# Designing a minibinder for bacterial ATP synthase subunit delta

Target, ATP synthase subunit delta (possibly a single domain): MNHDLISSRYARAMMKAAAGDVRMAQRIARESALVNDQFLHGLSDVMANPIFSHTERRAVIARLCDDNKFLDVTRNLLVLLTERGRMQLFPDIFRLFRVELDRLMGRIMVSVISSHPLPADLVAEYRAKIQEHYGHSALIRQEVNPDLIGGVLIRVGNKLVDGSMEGSIRRFCDRLNLSL

Starting minibinder: MAKLTEEQKEEILARLLVNGEFDLRDKGVYDEDFIDMIFDMLDNDPTAEEAQKAIEEYKAKKKAR

In silico complex, binder last:
Amino acid sequence: MNHDLISSRYARAMMKAAAGDVRMAQRIARESALVNDQFLHGLSDVMANPIFSHTERRAVIARLCDDNKFLDVTRNLLVLLTERGRMQLFPDIFRLFRVELDRLMGRIMVSVISSHPLPADLVAEYRAKIQEHYGHSALIRQEVNPDLIGGVLIRVGNKLVDGSMEGSIRRFCDRLNLSL
Amino acid sequence: MAKLTEEQKEEILARLLVNGEFDLRDKGVYDEDFIDMIFDMLDNDPTAEEAQKAIEEYKAKKKAR
């Protein structure tokens, strides 16, 4: 059985269960993050240890869900994974669900590449301009490349953009021998 | 011989995630036979005929209790 296929099935099912409700999907993500944190801090050992009975594993999951008042979607996911002995897939399921959530929210990944570290207020200015231009929230990653000869390079996904949109379009056209 | 698509499997699982508090329990206890039936369908790529037979076998087993 392909673990990536199975984990993707669970993650996509979780998004379908949210039925396009962004607030519900965000809550499922926060609850899943809590479970993932517990997984890293001991839950994985409980679920994998043959000393614990199936009944004991169910009780741990039920207590976690009750104590945190998880949505039915989150509770039922954990129950199904526990009943099938698939809790070890949870970190991958969570990671893939976060990918689905990012798509739903329209987030874009932006790398700001400069020769020297930029002041935080300048980085915030770039974020605001990028979000205004694309109409989506942006996750900013600052990178320093000392070999960069002046200016700031902005990468949106796999597309390289300079510090001005006119300059970027002109350079793009020049590289592909296109006319503006 | 029509096998379940990945989209159909995702839809089945999504319904269980939404309704599982009611669908997965019988008399307040998780119904292991039901859960096993569903995952046999998801994991083993049954034909529609095989899936229907499994559903009928589950119903018969539940009624006999």

All structures and binding effects here are model predictions, and experiments might show otherwise.

## The binder's first helix

The first design, p.Glu7Lys/p.Ala14Ile, was expected to be a weaker binder than the starting sequence. In binder helix 1, Glu7 had formed a salt bridge with target Lys16, and Ala14 had rested against target Ala13 and Lys16. The variant could not be placed reliably, but charge repulsion and crowding were both plausible causes.

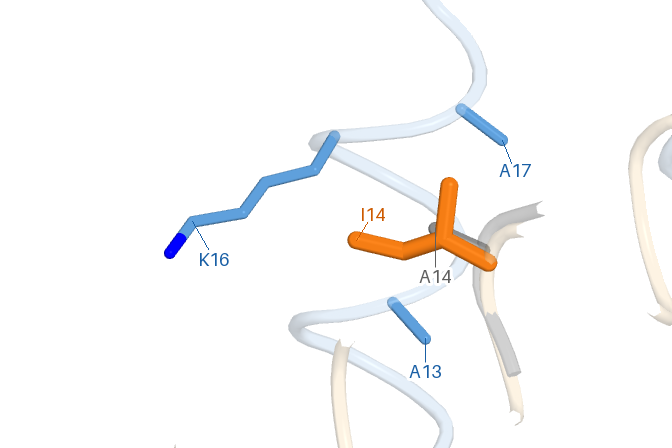
The binder's p.Ala14Ile replacement beside target Ala13, Lys16 and Ala17, with the old side chain gray, the new one orange and target residues blue. Each close-up shows one of several predicted models, with close polar atoms joined by dashes; only those that persist from model to model count as bonds in the text.

With p.Leu17Ile/p.Leu42Ser, predicted affinity was far lower. Binder Leu17 had nestled among target Ala13, Met14, Val73, Asn76 and Leu77, with a backbone hydrogen bond to Asn76, while Leu42 in helix 3 only grazed target Arg9. No dependable binding mode emerged. Isoleucine branches close to the backbone and may have fitted poorly, or serine may have loosened the binder's own packing.

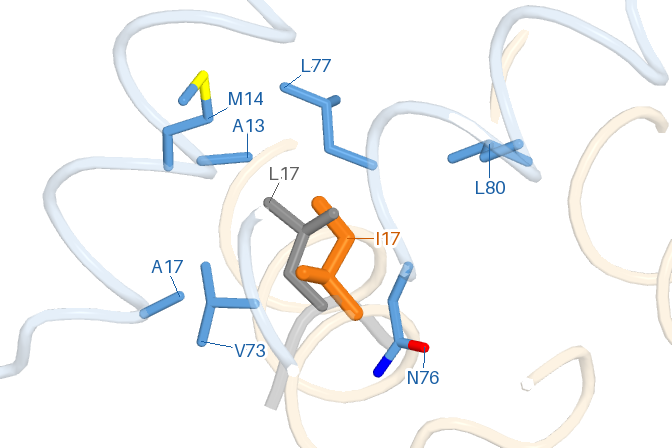
Binder p.Leu17Ile among target Ala13, Met14, Ala17, Val73, Asn76, Leu77 and Leu80.

On its own, p.Leu17Pro was predicted to be strongly deleterious, and the binder's position became uncertain. Proline lacks an amide hydrogen and constrains the backbone, so it probably distorted helix 1 while giving up leucine's reach into the target's nonpolar patch.

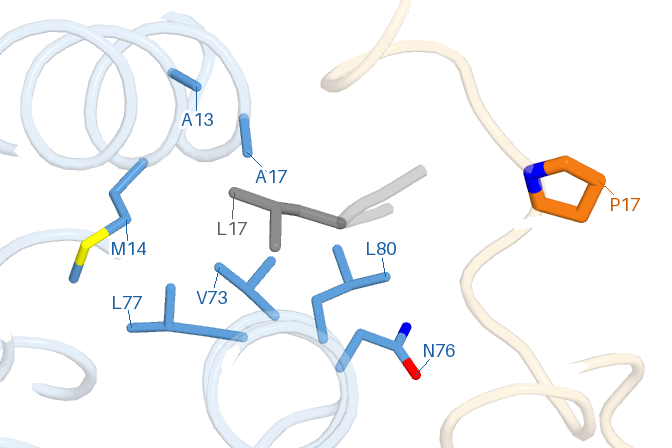
Binder p.Leu17Pro, overlaid on the earlier pose, near target Ala13, Met14, Asn76 and Leu77.

Predicted binding was sharply reduced by p.Lys9Glu/p.Tyr30Phe. Binder Lys9 had lain against target Arg9 despite their like charges, and Tyr30, in a loop, had no lasting target contact. Glutamate might have seemed the better partner for arginine, yet no reliable complex was obtained, and the old contacts did not explain why.

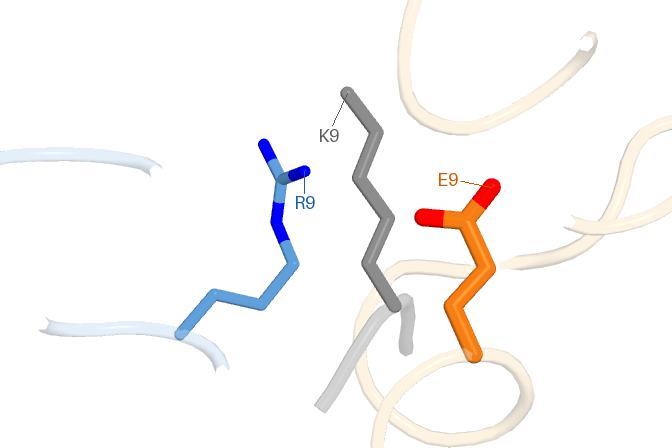
Binder p.Lys9Glu, overlaid on the earlier pose, beside target Arg9.

## Binder Glu10 and helix 3

The design p.Glu10Tyr/p.Phe39Gln was expected to be a much weaker binder. Binder Glu10 had lain along target Arg9, Arg12 and Lys16, forming a salt bridge with Arg12, while Phe39 covered target Tyr10, Leu80 and Arg84. The new geometry was uncertain, but losing either the charge or the nonpolar ring could have been costly.

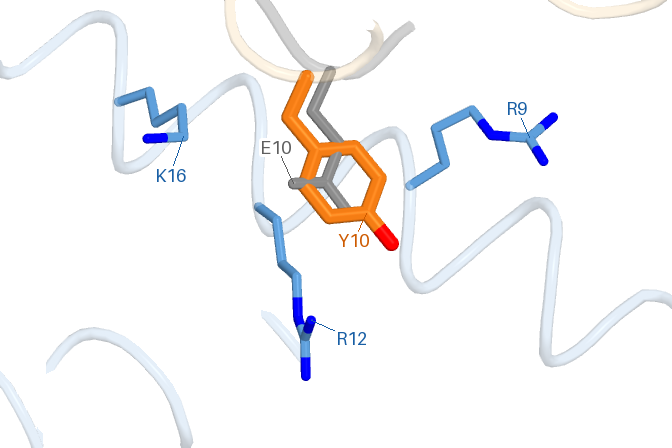
Binder p.Glu10Tyr beside target Arg9, Arg12 and Lys16.

For p.Glu10Gln/p.Asp43Ser, predicted affinity was far lower. Binder Asp43, in helix 3, had formed salt bridges with target Arg84 and Arg86. Glutamine kept roughly the shape of Glu10, but both replacements removed negative charge facing arginines, which may explain why no convincing arrangement was found.

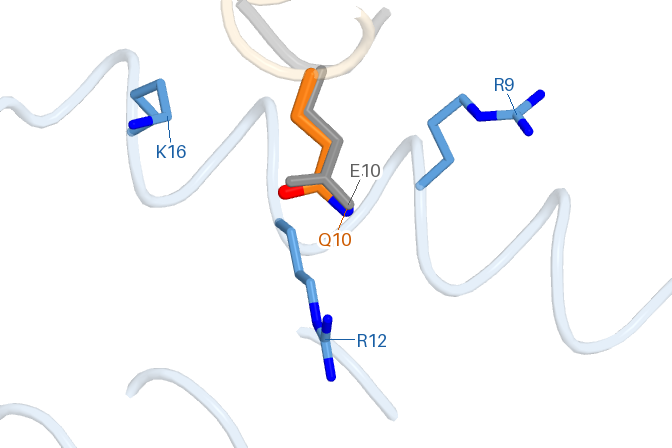
Binder p.Glu10Gln beside target Arg9, Arg12 and Lys16.

The pair p.Glu10Lys/p.Asp43Gly was predicted to be severely deleterious, and the binder again could not be positioned with confidence. Lysine brought positive charge to a residue that had faced target Arg12, and glycine removed the carboxylate that had met target Arg84 and Arg86. The starting sequence remained the running best.

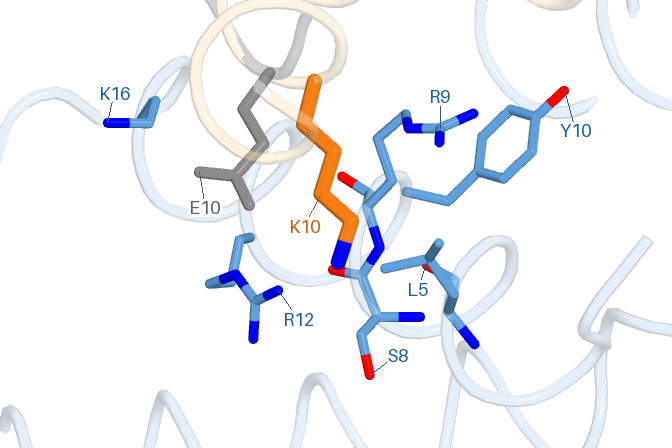
Binder p.Glu10Lys, overlaid on the earlier pose, near target Arg9, Arg12 and Lys16.

## The nonpolar patch and its surroundings

With p.Glu21Thr/p.Ile35Leu, predicted binding was improved, and this design became the running best. Binder position 21, in helix 2, made no persistent target contact before or after, and Leu35 in helix 3 gave up isoleucine's contact with target Leu80. Any benefit therefore seemed indirect: binder Phe22 now touched target Glu83, and binder Asp23 paired with target Arg75, although the salt bridge from binder Glu32 to target Arg58 was lost.

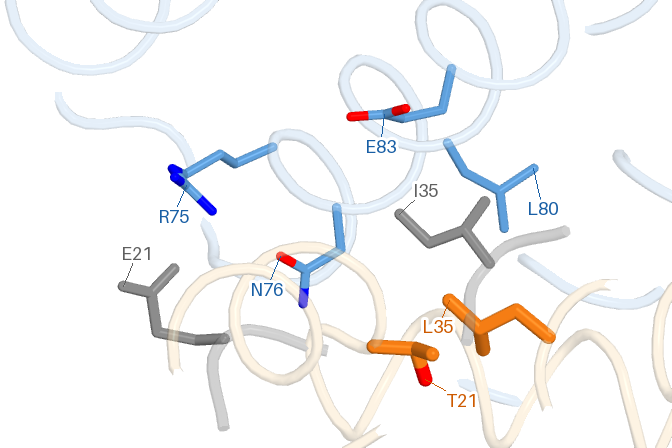
Binder p.Ile35Leu and p.Glu21Thr with target Arg75, Asn76, Leu80 and Glu83.

Adding p.Leu17Met/p.Pro46Val was predicted to be beneficial, and both replacements were carried forward. Binder Met17 kept leucine's contacts with target Ala13, Met14 and Leu77 and the backbone hydrogen bond to Asn76, while loop position 46 stayed off the interface. Binder Ala14 gained contact with target Ala17, and binder Phe22 with target Val79. Flexible methionine may have let the surfaces settle together, though its contribution was not isolated.

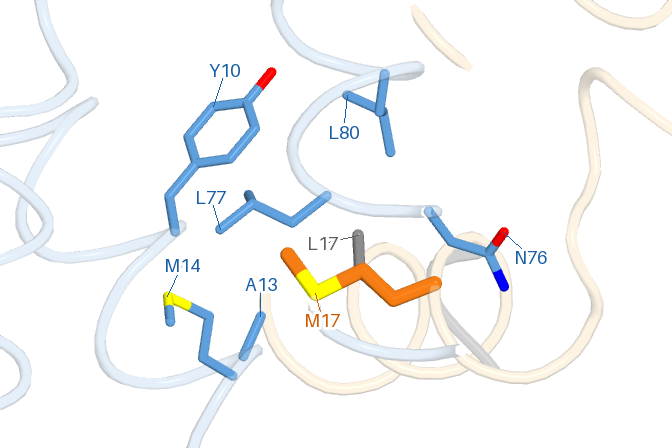
Binder p.Leu17Met among target Tyr10, Ala13, Met14, Asn76, Leu77 and Leu80.

Against this running best, p.Ala14Ser/p.Asp43Trp gave lower predicted affinity. Binder Ser14 formed hydrogen bonds to the backbone of target Ala13 and Ala17, and Trp43 spread over target Ile6, Arg9, Tyr10 and Arg86. These additions apparently did not make up for losing aspartate's salt bridges to target Arg84 and Arg86, or for placing a hydroxyl in a largely nonpolar spot.

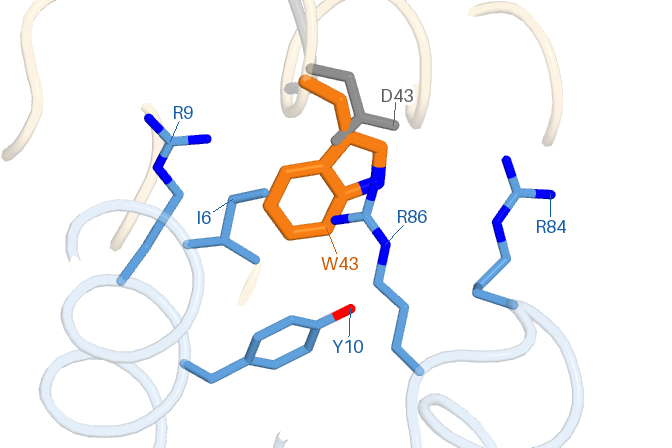
Binder p.Asp43Trp beside target Ile6, Arg9, Tyr10, Arg84 and Arg86.

The design p.Leu16Val/p.Leu42Val was expected to be a stronger binder and became the running best. Binder Val16 still touched target Leu80, and Val42 kept the backbone hydrogen bond that leucine had by then formed with target Arg9, while also packing against that residue. The smaller side chains may have allowed a closer fit: binder Met17 reached target Val73 and Leu80, and binder Glu10 paired with target Lys16, although binder Phe22 lost target Leu80 and Glu83.

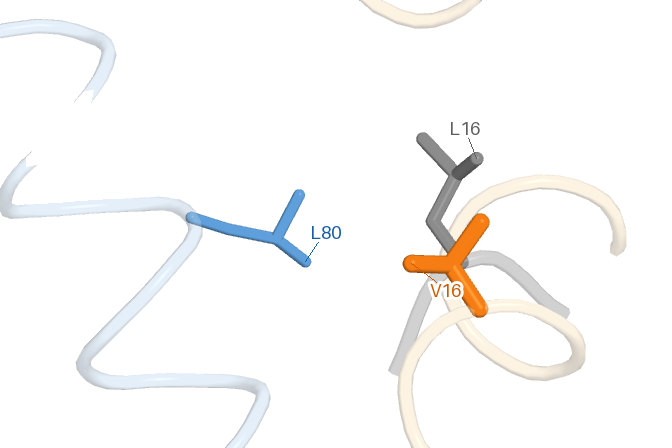
Binder p.Leu16Val beside target Leu80.

Predicted binding was greatly reduced with p.Leu35Ile/p.Asp43Asn. Binder Leu35 had come to rest on target Glu83, and the restored isoleucine touched both Glu83 and Arg84. Binder Asp43 had been paired with target Arg9, Arg84 and Arg86, whereas Asn43 only brushed Arg9 and Arg86. Because asparagine is nearly the same size, the missing charge was a likely cause, although this design also undid an earlier retained replacement.

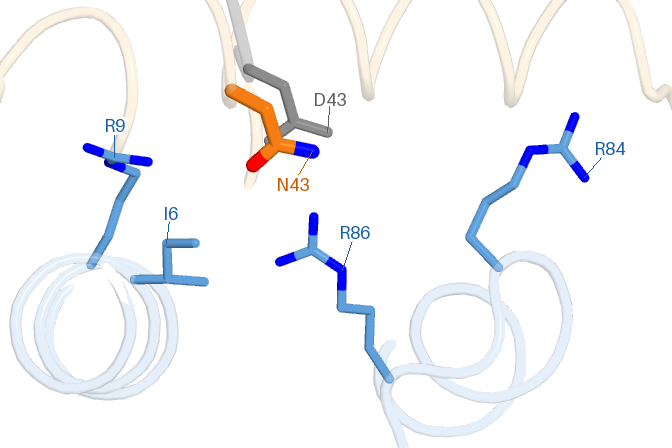
Binder p.Asp43Asn beside target Ile6, Arg9, Arg84 and Arg86.

The single replacement p.Ala48Glu raised predicted affinity and was kept. Neither alanine nor glutamate at this site in binder helix 4 made a sustained target contact. Elsewhere, binder Phe22 regained target Leu80 and Glu83, and binder Met17 exchanged target Val73 for Ala17. Extra negative charge may have suited the arginine-rich binding site at long range, but direct contacts did not explain the gain.

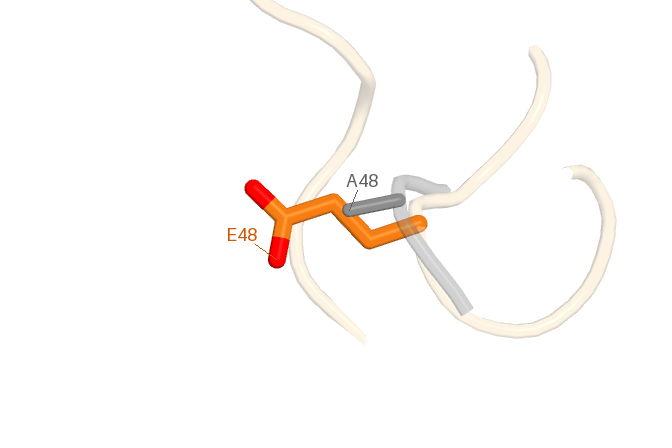
Binder p.Ala48Glu, with the old binder overlaid on the new pose and no target residue close enough to draw.

## Binder helix 2 and the adjoining contacts

The combination p.Met17Phe/p.Asp23Tyr was predicted to be deleterious. Binder Phe17 added contacts with target Tyr10, Val73 and Asn76 but lost Leu80, and Tyr23 gave up aspartate's salt bridges to target Arg58 and Arg75. The binder shifted, taking its Phe22 off target Val79, Leu80 and Glu83. The broader contact at position 17 seemingly came at the expense of helix 2.

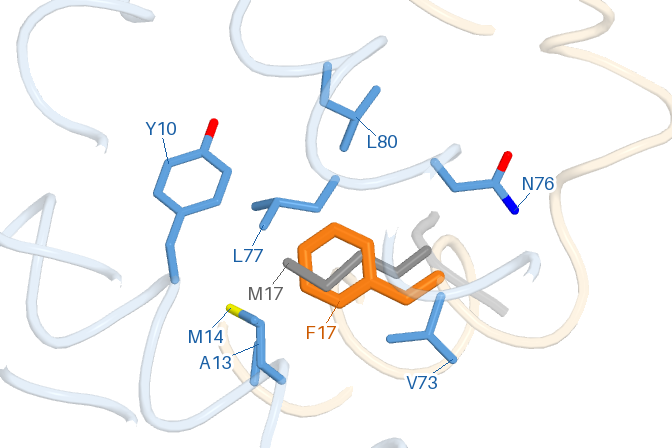
Binder p.Met17Phe among target Tyr10, Ala13, Met14, Val73, Asn76, Leu77 and Leu80.

With p.Met17Phe/p.Asp26Glu, predicted affinity was much lower than for the running best. Binder Phe17 again reached target Tyr10 and Val73, and the binder again moved and lost its Phe22 contacts. Binder Glu26 kept aspartate's charge but not its salt bridge to target Arg58. The rigid ring may have displaced helix 2, or the longer acid may have been poorly placed.

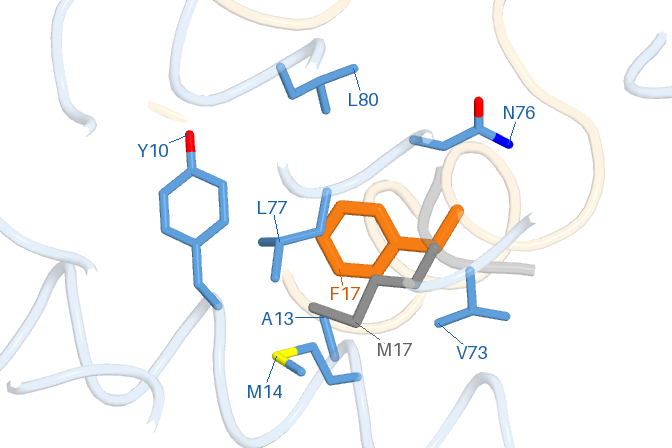
Binder p.Met17Phe near target Tyr10, Met14, Val73 and Leu80, with the old binder overlaid on the new pose.

The design p.Glu11Leu/p.Asp26Gln was expected to be a weaker binder. Binder position 11 only skimmed target Lys16 with either side chain, while Gln26 lost the salt bridge to target Arg58. As the binder shifted, its Asp23 also left target Arg58, and its Phe22 left target Leu80 and Glu83. Since this happened with Met17 intact, Asp26 may have helped hold helix 2 in place.

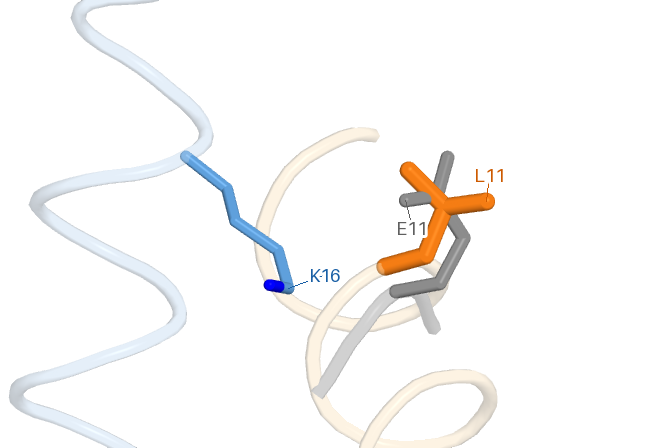
Binder p.Glu11Leu beside target Lys16.

Predicted binding was reduced by p.Phe22Tyr/p.Glu32Pro. Binder Phe22 had packed against target Val79, Leu80 and Glu83, but tyrosine made no stable contact, and the salt bridge from binder Asp23 to target Arg58 disappeared. Position 32 did not engage the target with either residue. The added hydroxyl may have suited the patch poorly, or proline may have disturbed binder helix 3.

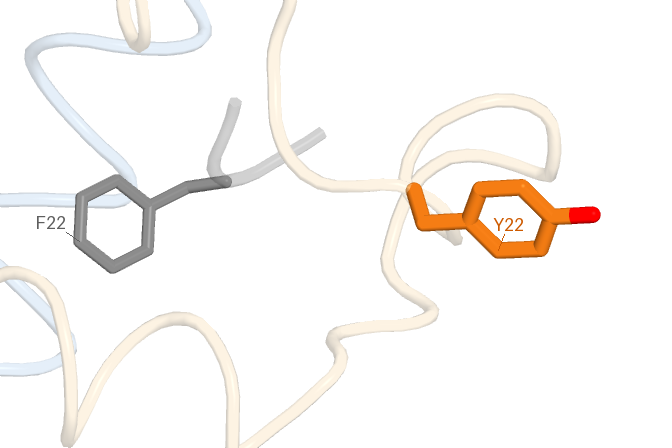
Binder p.Phe22Tyr, with the old binder overlaid on the new pose and no target residue close enough to draw.

## What the target favors

The best design overall carried p.Leu16Val/p.Leu17Met/p.Glu21Thr/p.Ile35Leu/p.Leu42Val/p.Pro46Val/p.Ala48Glu. It had a confidently modelled interface and was expected to be a far stronger binder than the starting sequence.

Final minibinder: MAKLTEEQKEEILARVMVNGTFDLRDKGVYDEDFLDMIFDMVDNDVTEEEAQKAIEEYKAKKKAR

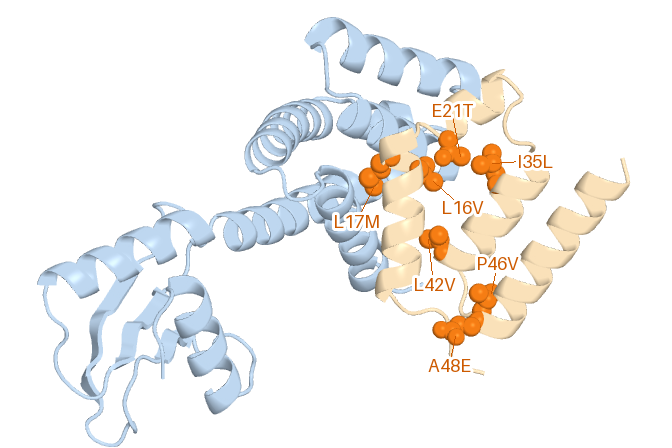
The final complex, with the target pale blue, the binder pale orange and side chains that differ from the start shown as orange spheres.

The predictions favored a nonpolar center bordered by acidic side chains. At the center, binder position 17 suited a flexible hydrophobic residue, methionine or the original leucine, against target Ala13, Met14 and Leu77. Around it lay binder Leu13, a small Ala14 and Val16, with binder Phe22 and Phe39 both covering target Leu80. Val42 offered a compact side chain and a backbone hydrogen bond to target Arg9.

At the border, the favored designs kept binder Glu6, Glu7 and Glu10 opposite target Arg9, Lys16 and Arg12, respectively. They also placed binder Asp23 by target Arg58 and Arg75, Asp26 by target Arg58, and Asp43 by target Arg84 and Arg86. Every design that replaced Glu10, Asp26 or Asp43 had lower predicted affinity, although each carried a second replacement.

The predictions argued most directly against proline at binder position 17. With less certainty, because the replacements came in pairs, they disfavored isoleucine or phenylalanine there, larger or polar residues at position 14, added polarity at positions 22 and 39, and trading salt bridges for bulkier contacts.